The starting design is a nanobody (VHH) that sits across a helix and a strand of UPF0102 protein E7508_07640 from Ruminococcus, reaching them mainly through CDR2 and CDR3.

Target sequence: MRKNNYGREYEQIVCGYLESQGMKILDRNFTVSGGEADIIASDGMYICFVEVKYRTVRAVDAYSSVGFKKQGRIIKAAKGYLSKHRTELQPRFDVVFVFSDDGEIIFDYIKNAYDASQR

Starting nanobody: QVQLVESGGGSVQAGGSLRLSCAASGKISNLGLMGWFRQAPGKEREGVAALLVKANKPYYADSVKGRFTVSLDNAKNTVYLQMNSLKPEDTALYYCAAAPRVGRLSVSPEEYAYWGQGTQVTVSA

Modelled complex:
Amino acid sequence: MRKNNYGREYEQIVCGYLESQGMKILDRNFTVSGGEADIIASDGMYICFVEVKYRTVRAVDAYSSVGFKKQGRIIKAAKGYLSKHRTELQPRFDVVFVFSDDGEIIFDYIKNAYDASQR
Amino acid sequence: QVQLVESGGGSVQAGGSLRLSCAASGKISNLGLMGWFRQAPGKEREGVAALLVKANKPYYADSVKGRFTVSLDNAKNTVYLQMNSLKPEDTALYYCAAAPRVGRLSVSPEEYAYWGQGTQVTVSA
């Protein structure tokens, strides 16, 4: 599924943010049949499948978890990626929440937001 | 440790333009956030503009939107602040600041780890 111009712009901004945290971007918008991953990155210890969630308000309920069906789609993309790209790094499933407030952009990076054991 | 050196300050009449430069001792492309701040006599230091370096995404304070532009030249390892339509209230000591990591794209001073010594901008009526 193709993202609109805002989603693509924010995804690029999040990539810049992740790189500023010392991570290396390995792939973007990776897809397999029935699965997709927004950003695939490494911090040198993990290979991270990062979901980007965009919000206009920073409130407790704005930090909703990645839904069960969406987690399954990301895990499927992760399995496909790892079948093609051998690595000793452990997989990790992360979420970056992006909030825009009066032109400022706030990032909240949640590492290890869910695991593949629920699949 | 990153050292930042500002240049390009000076005196201009209202309506004029200046371009400030911020040079870094290390590669600016390795920094997460760059910012411009200013302090007028008797006032607190205020944020002017910020740049999320890796994404080339700027933020501007409302007082300078449409007049000031921040940009990055990786080849020259320099961040610029182009200041147009200058007003007497823009008179201040201007500081470049940087952070290796980004918490948010913002002009909050607590986001910045490295600071320059400043360059004076004076705008006459």

Numbering is sequential along each chain, with no antibody scheme applied. The binder's Lys54, Lys57 and Val102 meet the helix, while its residues 104–106 run along the strand. All structures and effects on binding described here are computed, and none has been tested experimentally.

## Design 1

The CDR1 mutation p.Gly32Ala adds a methyl group where glycine grazes target Ser20. It scores below the starting design, which remains the incumbent. No reliable pose emerges, but the loop may lack room for a side chain.

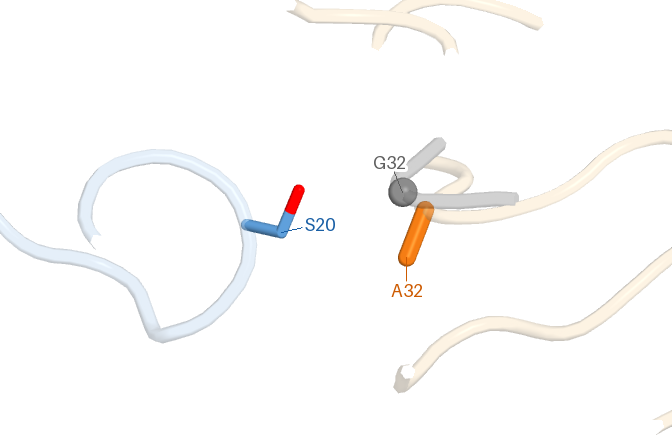
The p.Gly32Ala site beside target Ser20, with the old residue gray, the new one orange and the target blue. Throughout, dashed lines are the polar contacts of just the one model drawn; a bond that most other predictions lack is treated as absent in the text.

## Design 2

In CDR3, p.Gly103Leu replaces a glycine in faint contact with target Phe107. The change is predicted to be severely damaging and leaves the binding mode uncertain. Glycine's small size or backbone freedom may matter here.

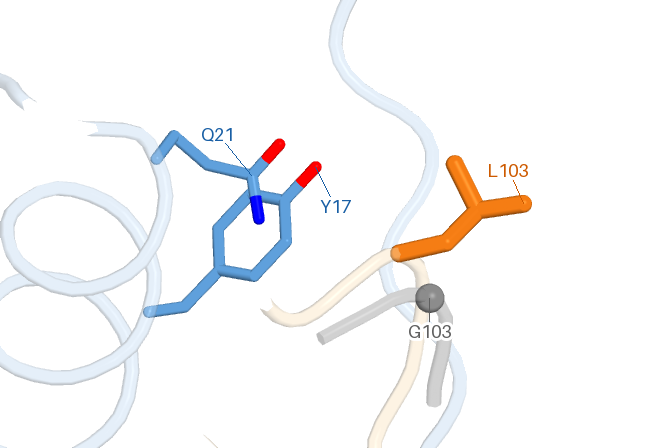
Binder p.Gly103Leu with target Tyr17 and Gln21.

## Design 3

The pair p.Arg104Asn/p.Leu105Asp alters an arginine resting on target Ile106 and a leucine that packs against target Ile105 and shares a backbone hydrogen bond with it. Predicted affinity is far lower, with no dependable pose. Short polar side chains probably suit these isoleucines poorly, though neither mutation is isolated.

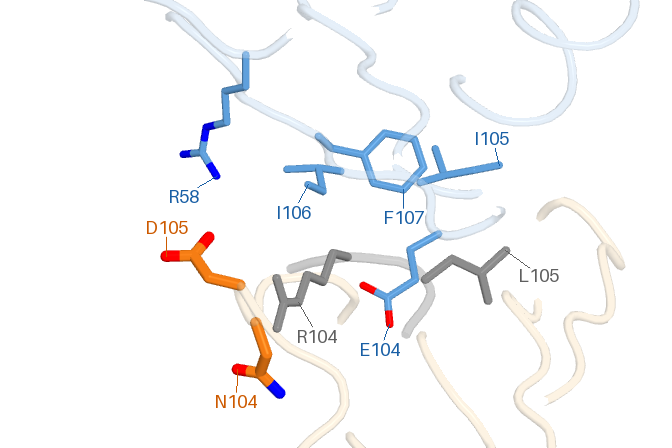
Binder p.Arg104Asn/p.Leu105Asp overlaid on the incumbent's pose, with target Arg58 and Glu104 through Phe107.

## Design 4

With p.Leu105Met, an unbranched side chain replaces the leucine against target Ile105. This design scores far below the incumbent and cannot be placed reliably. Methionine is also hydrophobic, so leucine's shape appears to matter.

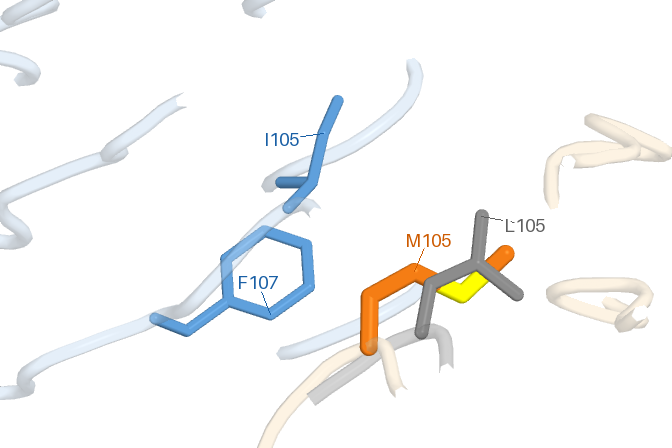
Binder p.Leu105Met with target Ile105 and Phe107.

## Design 5

The combination p.Gly103Leu/p.Arg104Tyr changes the glycine near target Phe107 and the arginine on target Ile106. It is predicted to be very harmful, and its contacts are unresolved. Leu103 alone causes a large loss, so tyrosine's share is unknown.

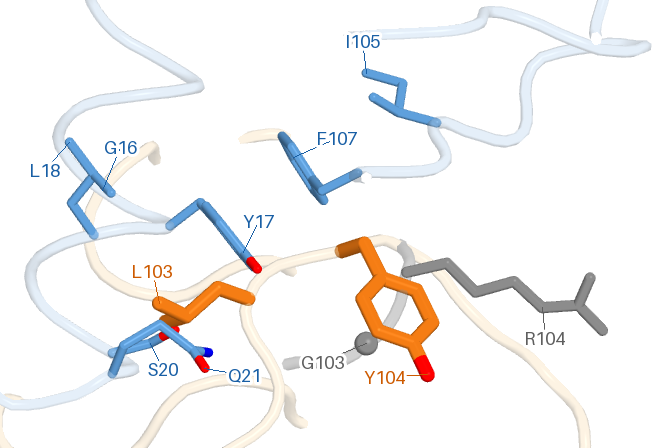
Binder p.Gly103Leu/p.Arg104Tyr overlaid on the incumbent's pose, near target Tyr17, Gln21, Ile105 and Phe107.

## Design 6

An aromatic ring replaces the leucine on target Ile105 in p.Leu105Tyr. Predicted affinity is much lower. No convincing pose results, but the ring may be too large for a position where the two backbones pair.

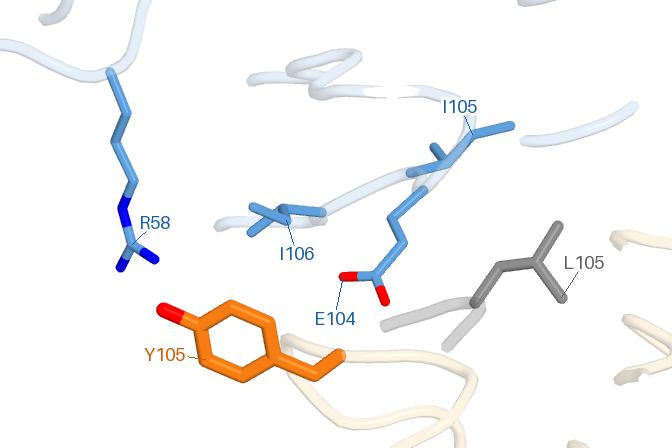
Binder p.Leu105Tyr overlaid on the incumbent's pose, with target Arg58 and Glu104 through Ile106.

## Design 7

The mutation p.Arg104Met removes the charge from the long side chain lying on target Ile106. It scores far below the incumbent, with uncertain placement. Given the acidic residues along this target strand, positive charge may be important.

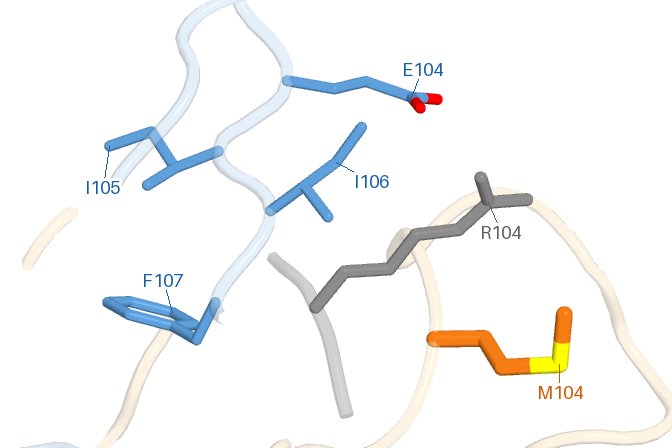
Binder p.Arg104Met overlaid on the incumbent's pose, with target Glu104 through Phe107.

## Design 8

In CDR2, p.Lys57Leu replaces a lysine lying against target Ile13 and Ile105. It is predicted to be damaging, and no trustworthy pose is obtained. Hydrophobicity alone seems insufficient here, perhaps because leucine lacks reach.

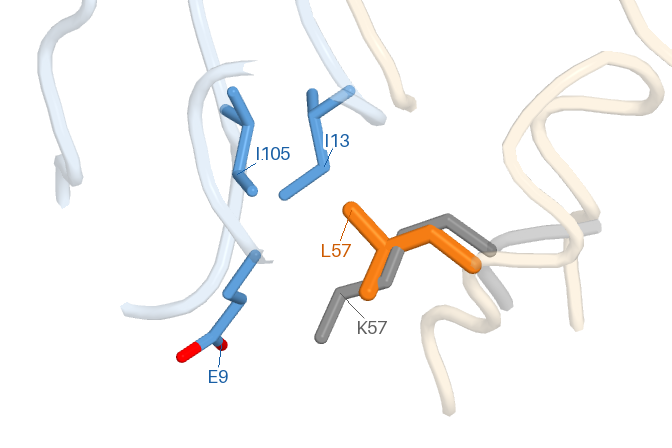
Binder p.Lys57Leu with target Glu9, Ile13 and Ile105.

## Design 9

The pair p.Lys54Gly/p.Pro100His removes a CDR2 side chain contacting target Gly16 and Glu19 and replaces a CDR3 proline skimming target Ser20. Predicted affinity is far lower, and the pose is undetermined. Lost helix packing or looser loops could be responsible.

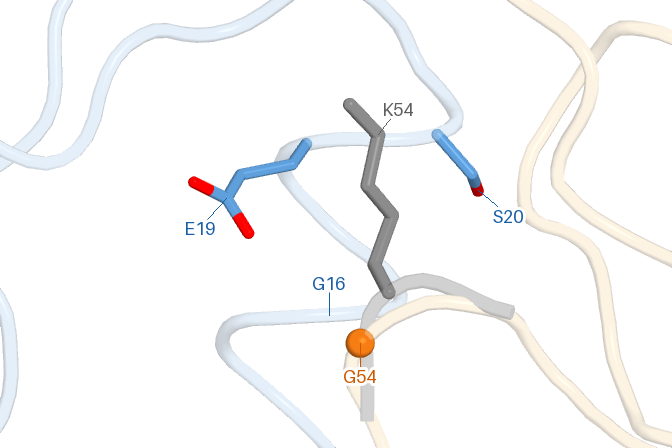
Binder p.Lys54Gly overlaid on the incumbent's pose, with target Gly16, Glu19 and Ser20.

## Design 10

With p.Ser106Tyr, a large ring replaces the CDR3 serine against target Glu104. The mutation is predicted to be strongly harmful. Crowding beside the strand is plausible, although there is no reliable pose to show it.

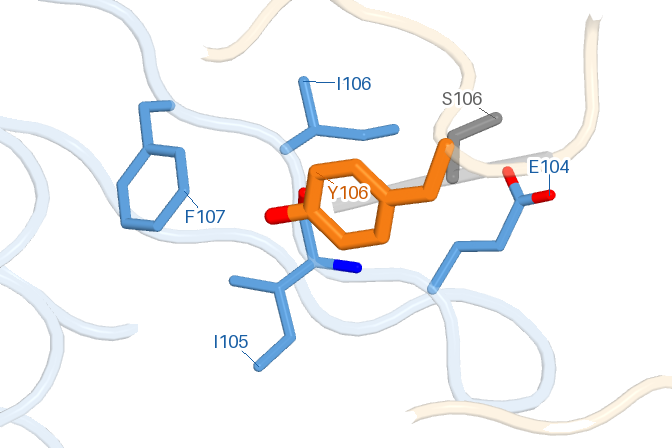
Binder p.Ser106Tyr overlaid on the incumbent's pose, with target Glu104 through Phe107.

## Design 11

The mutation p.Tyr59Arg exchanges the CDR2 ring covering target Gly103 and Glu104 for a flexible cation. It scores far below the incumbent and has no settled placement. Ring packing may matter more here than complementing the nearby negative charge.

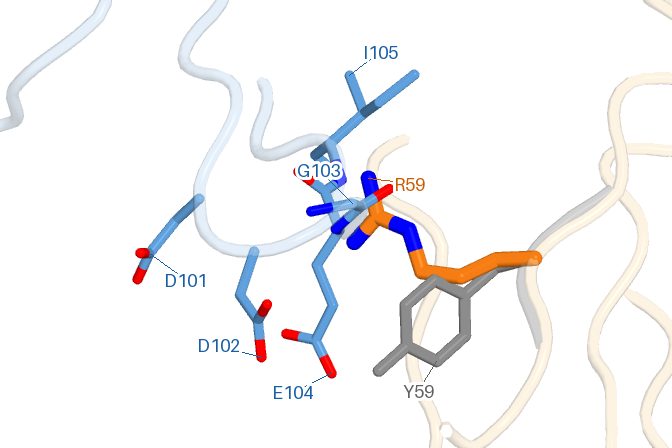
Binder p.Tyr59Arg overlaid on the incumbent's pose, with target Asp101 through Ile105.

## Design 12

In p.Ala55Leu/p.Arg101Asn, both original residues only brush the target helix, the CDR2 alanine at Gln12, Ile13 and Gly16 and the CDR3 arginine at Ser20 and Gln21. Predicted affinity is much lower, with no credible pose. Leucine might crowd the helix, but the two effects cannot be separated.

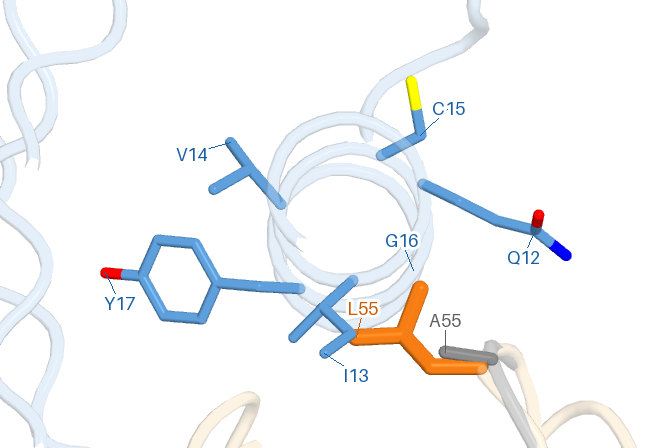
Binder p.Ala55Leu overlaid on the incumbent's pose, with target Gln12 through Tyr17.

## Design 13

The pair p.Lys54Val/p.Val102Thr changes the lysine on target Gly16 and Glu19 and the valine nestled against target Tyr17, Ser20 and Phe107. That valine's backbone also hydrogen-bonds to target Gln21. Together they are predicted to be severely damaging, leaving the contacts unclear. Either shorter reach at 54 or a hydroxyl beside the aromatic rings could explain this.

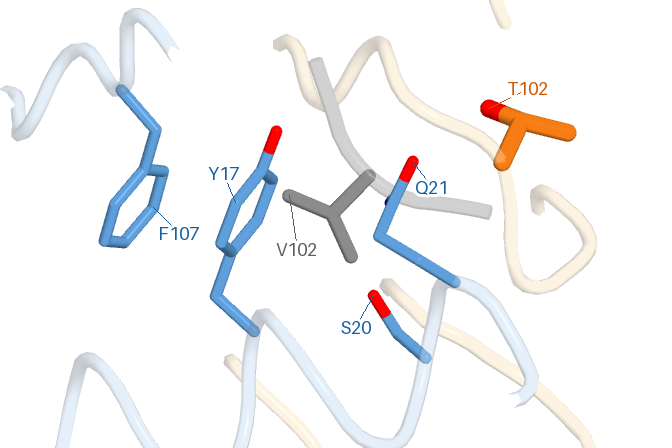
Binder p.Val102Thr overlaid on the incumbent's pose, with target Tyr17, Ser20, Gln21 and Phe107.

## Design 14

With p.Lys57Phe, a ring replaces the lysine on target Ile13 and Ile105. The design scores above the incumbent and takes its place. Phe57 keeps both contacts and adds target Glu9, suggesting that a broad ring covers this patch better than lysine or leucine.

Elsewhere, binder Leu52 shifts from target Phe107 to Ile13, and target Ser20 packs against binder Lys54 instead of Val102. Binder Arg104 approaches the like charge of target Arg58.

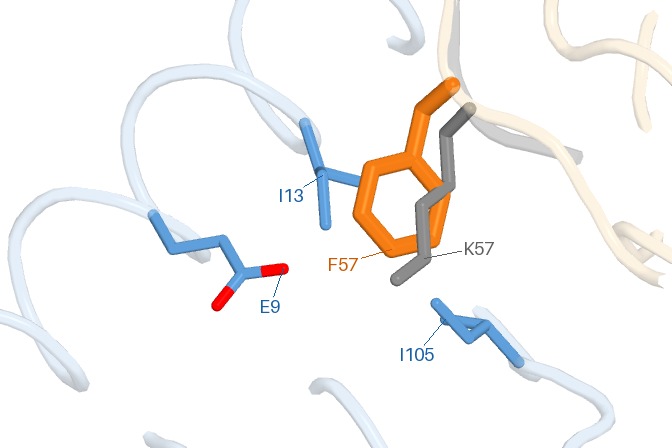
Binder p.Lys57Phe with target Glu9, Ile13 and Ile105.

## Design 15

On the Phe57 background, p.Tyr59His/p.Pro100Arg changes the ring on target Gly103 and Glu104 and the proline grazing target Ser20. The pair is predicted to be advantageous, and both mutations are carried forward.

His59 retains the packing and hydrogen-bonds to the backbone of target Gly103, whereas Arg100 stays in marginal contact with target Ser20. Binder Ser106 and the backbone of binder Val107 gain hydrogen bonds to target Glu104. These bonds may explain the gain, but neither mutation can be credited alone.

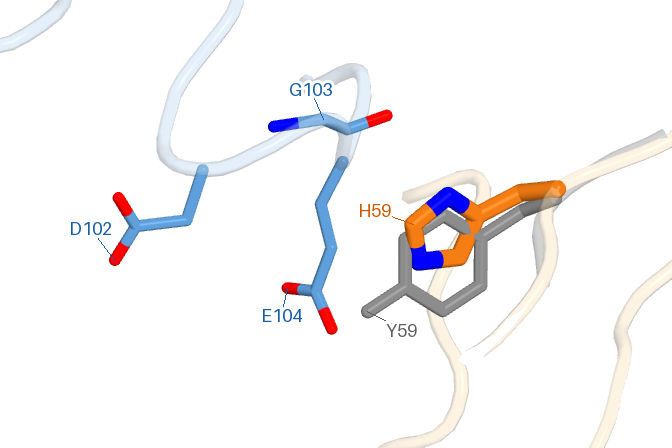
Binder p.Tyr59His with target Asp102, Gly103 and Glu104.

## Design 16

The mutation p.Gly32Ser puts a small polar side chain where glycine skims target Ser20. Predicted affinity is lower than the incumbent's, so glycine stays. Serine makes the same faint contact, while binder Val102 loses its packing on target Phe107. Taken with the alanine result, this suggests that a side chain here disturbs the neighboring loops.

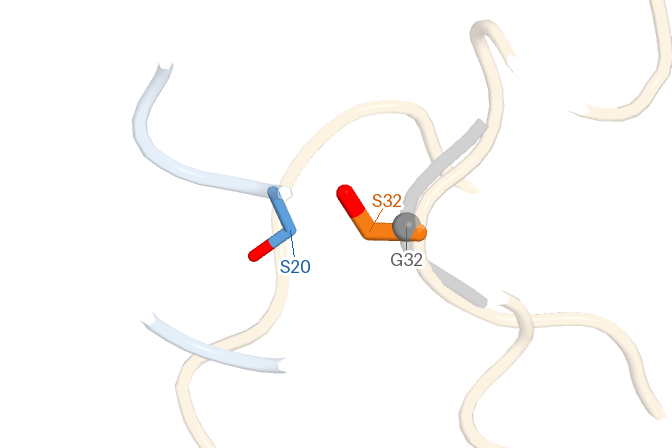
Binder p.Gly32Ser with target Ser20.

## Design 17

With p.Ser106Gly, the binder loses a serine that packs against and hydrogen-bonds to target Glu104. The mutation is predicted to be helpful and is retained. Gly106 scarcely contacts that glutamate, but binder Arg104 now packs against it and forms a salt bridge with target Asp101. Removing the side chain may let CDR3 settle onto the strand, consistent with the large penalty for tyrosine.

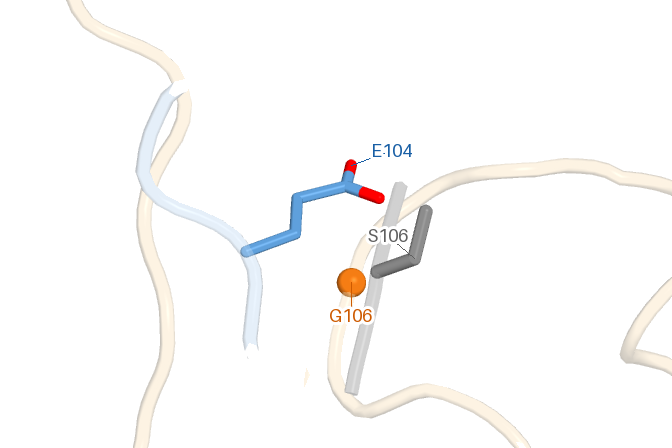
Binder p.Ser106Gly with target Glu104.

## Final design and target preferences

The best design, p.Lys57Phe/p.Tyr59His/p.Pro100Arg/p.Ser106Gly, scores far above the start and has a confidently modeled interface.

Final nanobody: QVQLVESGGGSVQAGGSLRLSCAASGKISNLGLMGWFRQAPGKEREGVAALLVKANFPHYADSVKGRFTVSLDNAKNTVYLQMNSLKPEDTALYYCAAARRVGRLGVSPEEYAYWGQGTQVTVSA

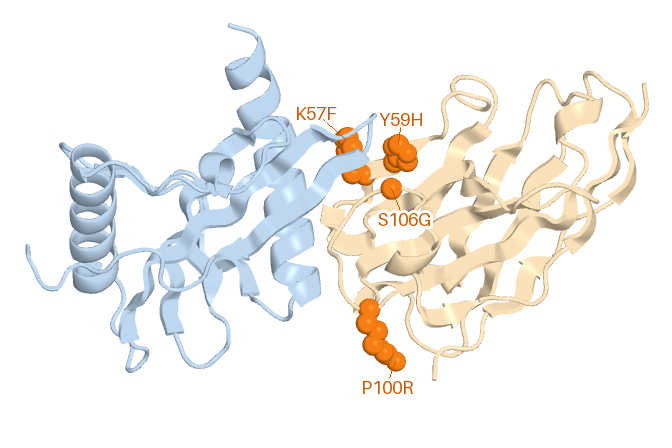
The final complex, with the target pale blue, the binder pale orange and side chains that differ from the start as orange spheres.

Along the helix, the predictions favor an aromatic ring at binder position 57, against target Glu9 and Ile13. Binder Leu52 also covers target Ile13, and binder Lys54 spans target Gly16, Glu19 and Ser20. The nonpolar Val102 of CDR3 meets target Tyr17 and Phe107. These last three binder residues are never changed alone, so their requirements are less certain.

Along the strand, the predictions favor binder Gly103 and Leu105, whose backbones pair with target Phe107 and Ile105, respectively. Between them, a positive Arg104 forms salt bridges with target Asp101 and Glu104. Binder position 59 appears to suit a ring able to hydrogen-bond to the target backbone, and glycine is preferred at 32 and 106.

The predictions argue against adding bulk at binder positions 32, 103 or 106, removing the charge at 104, placing leucine at 57 or arginine at 59, and exchanging Leu105 even for another hydrophobic residue.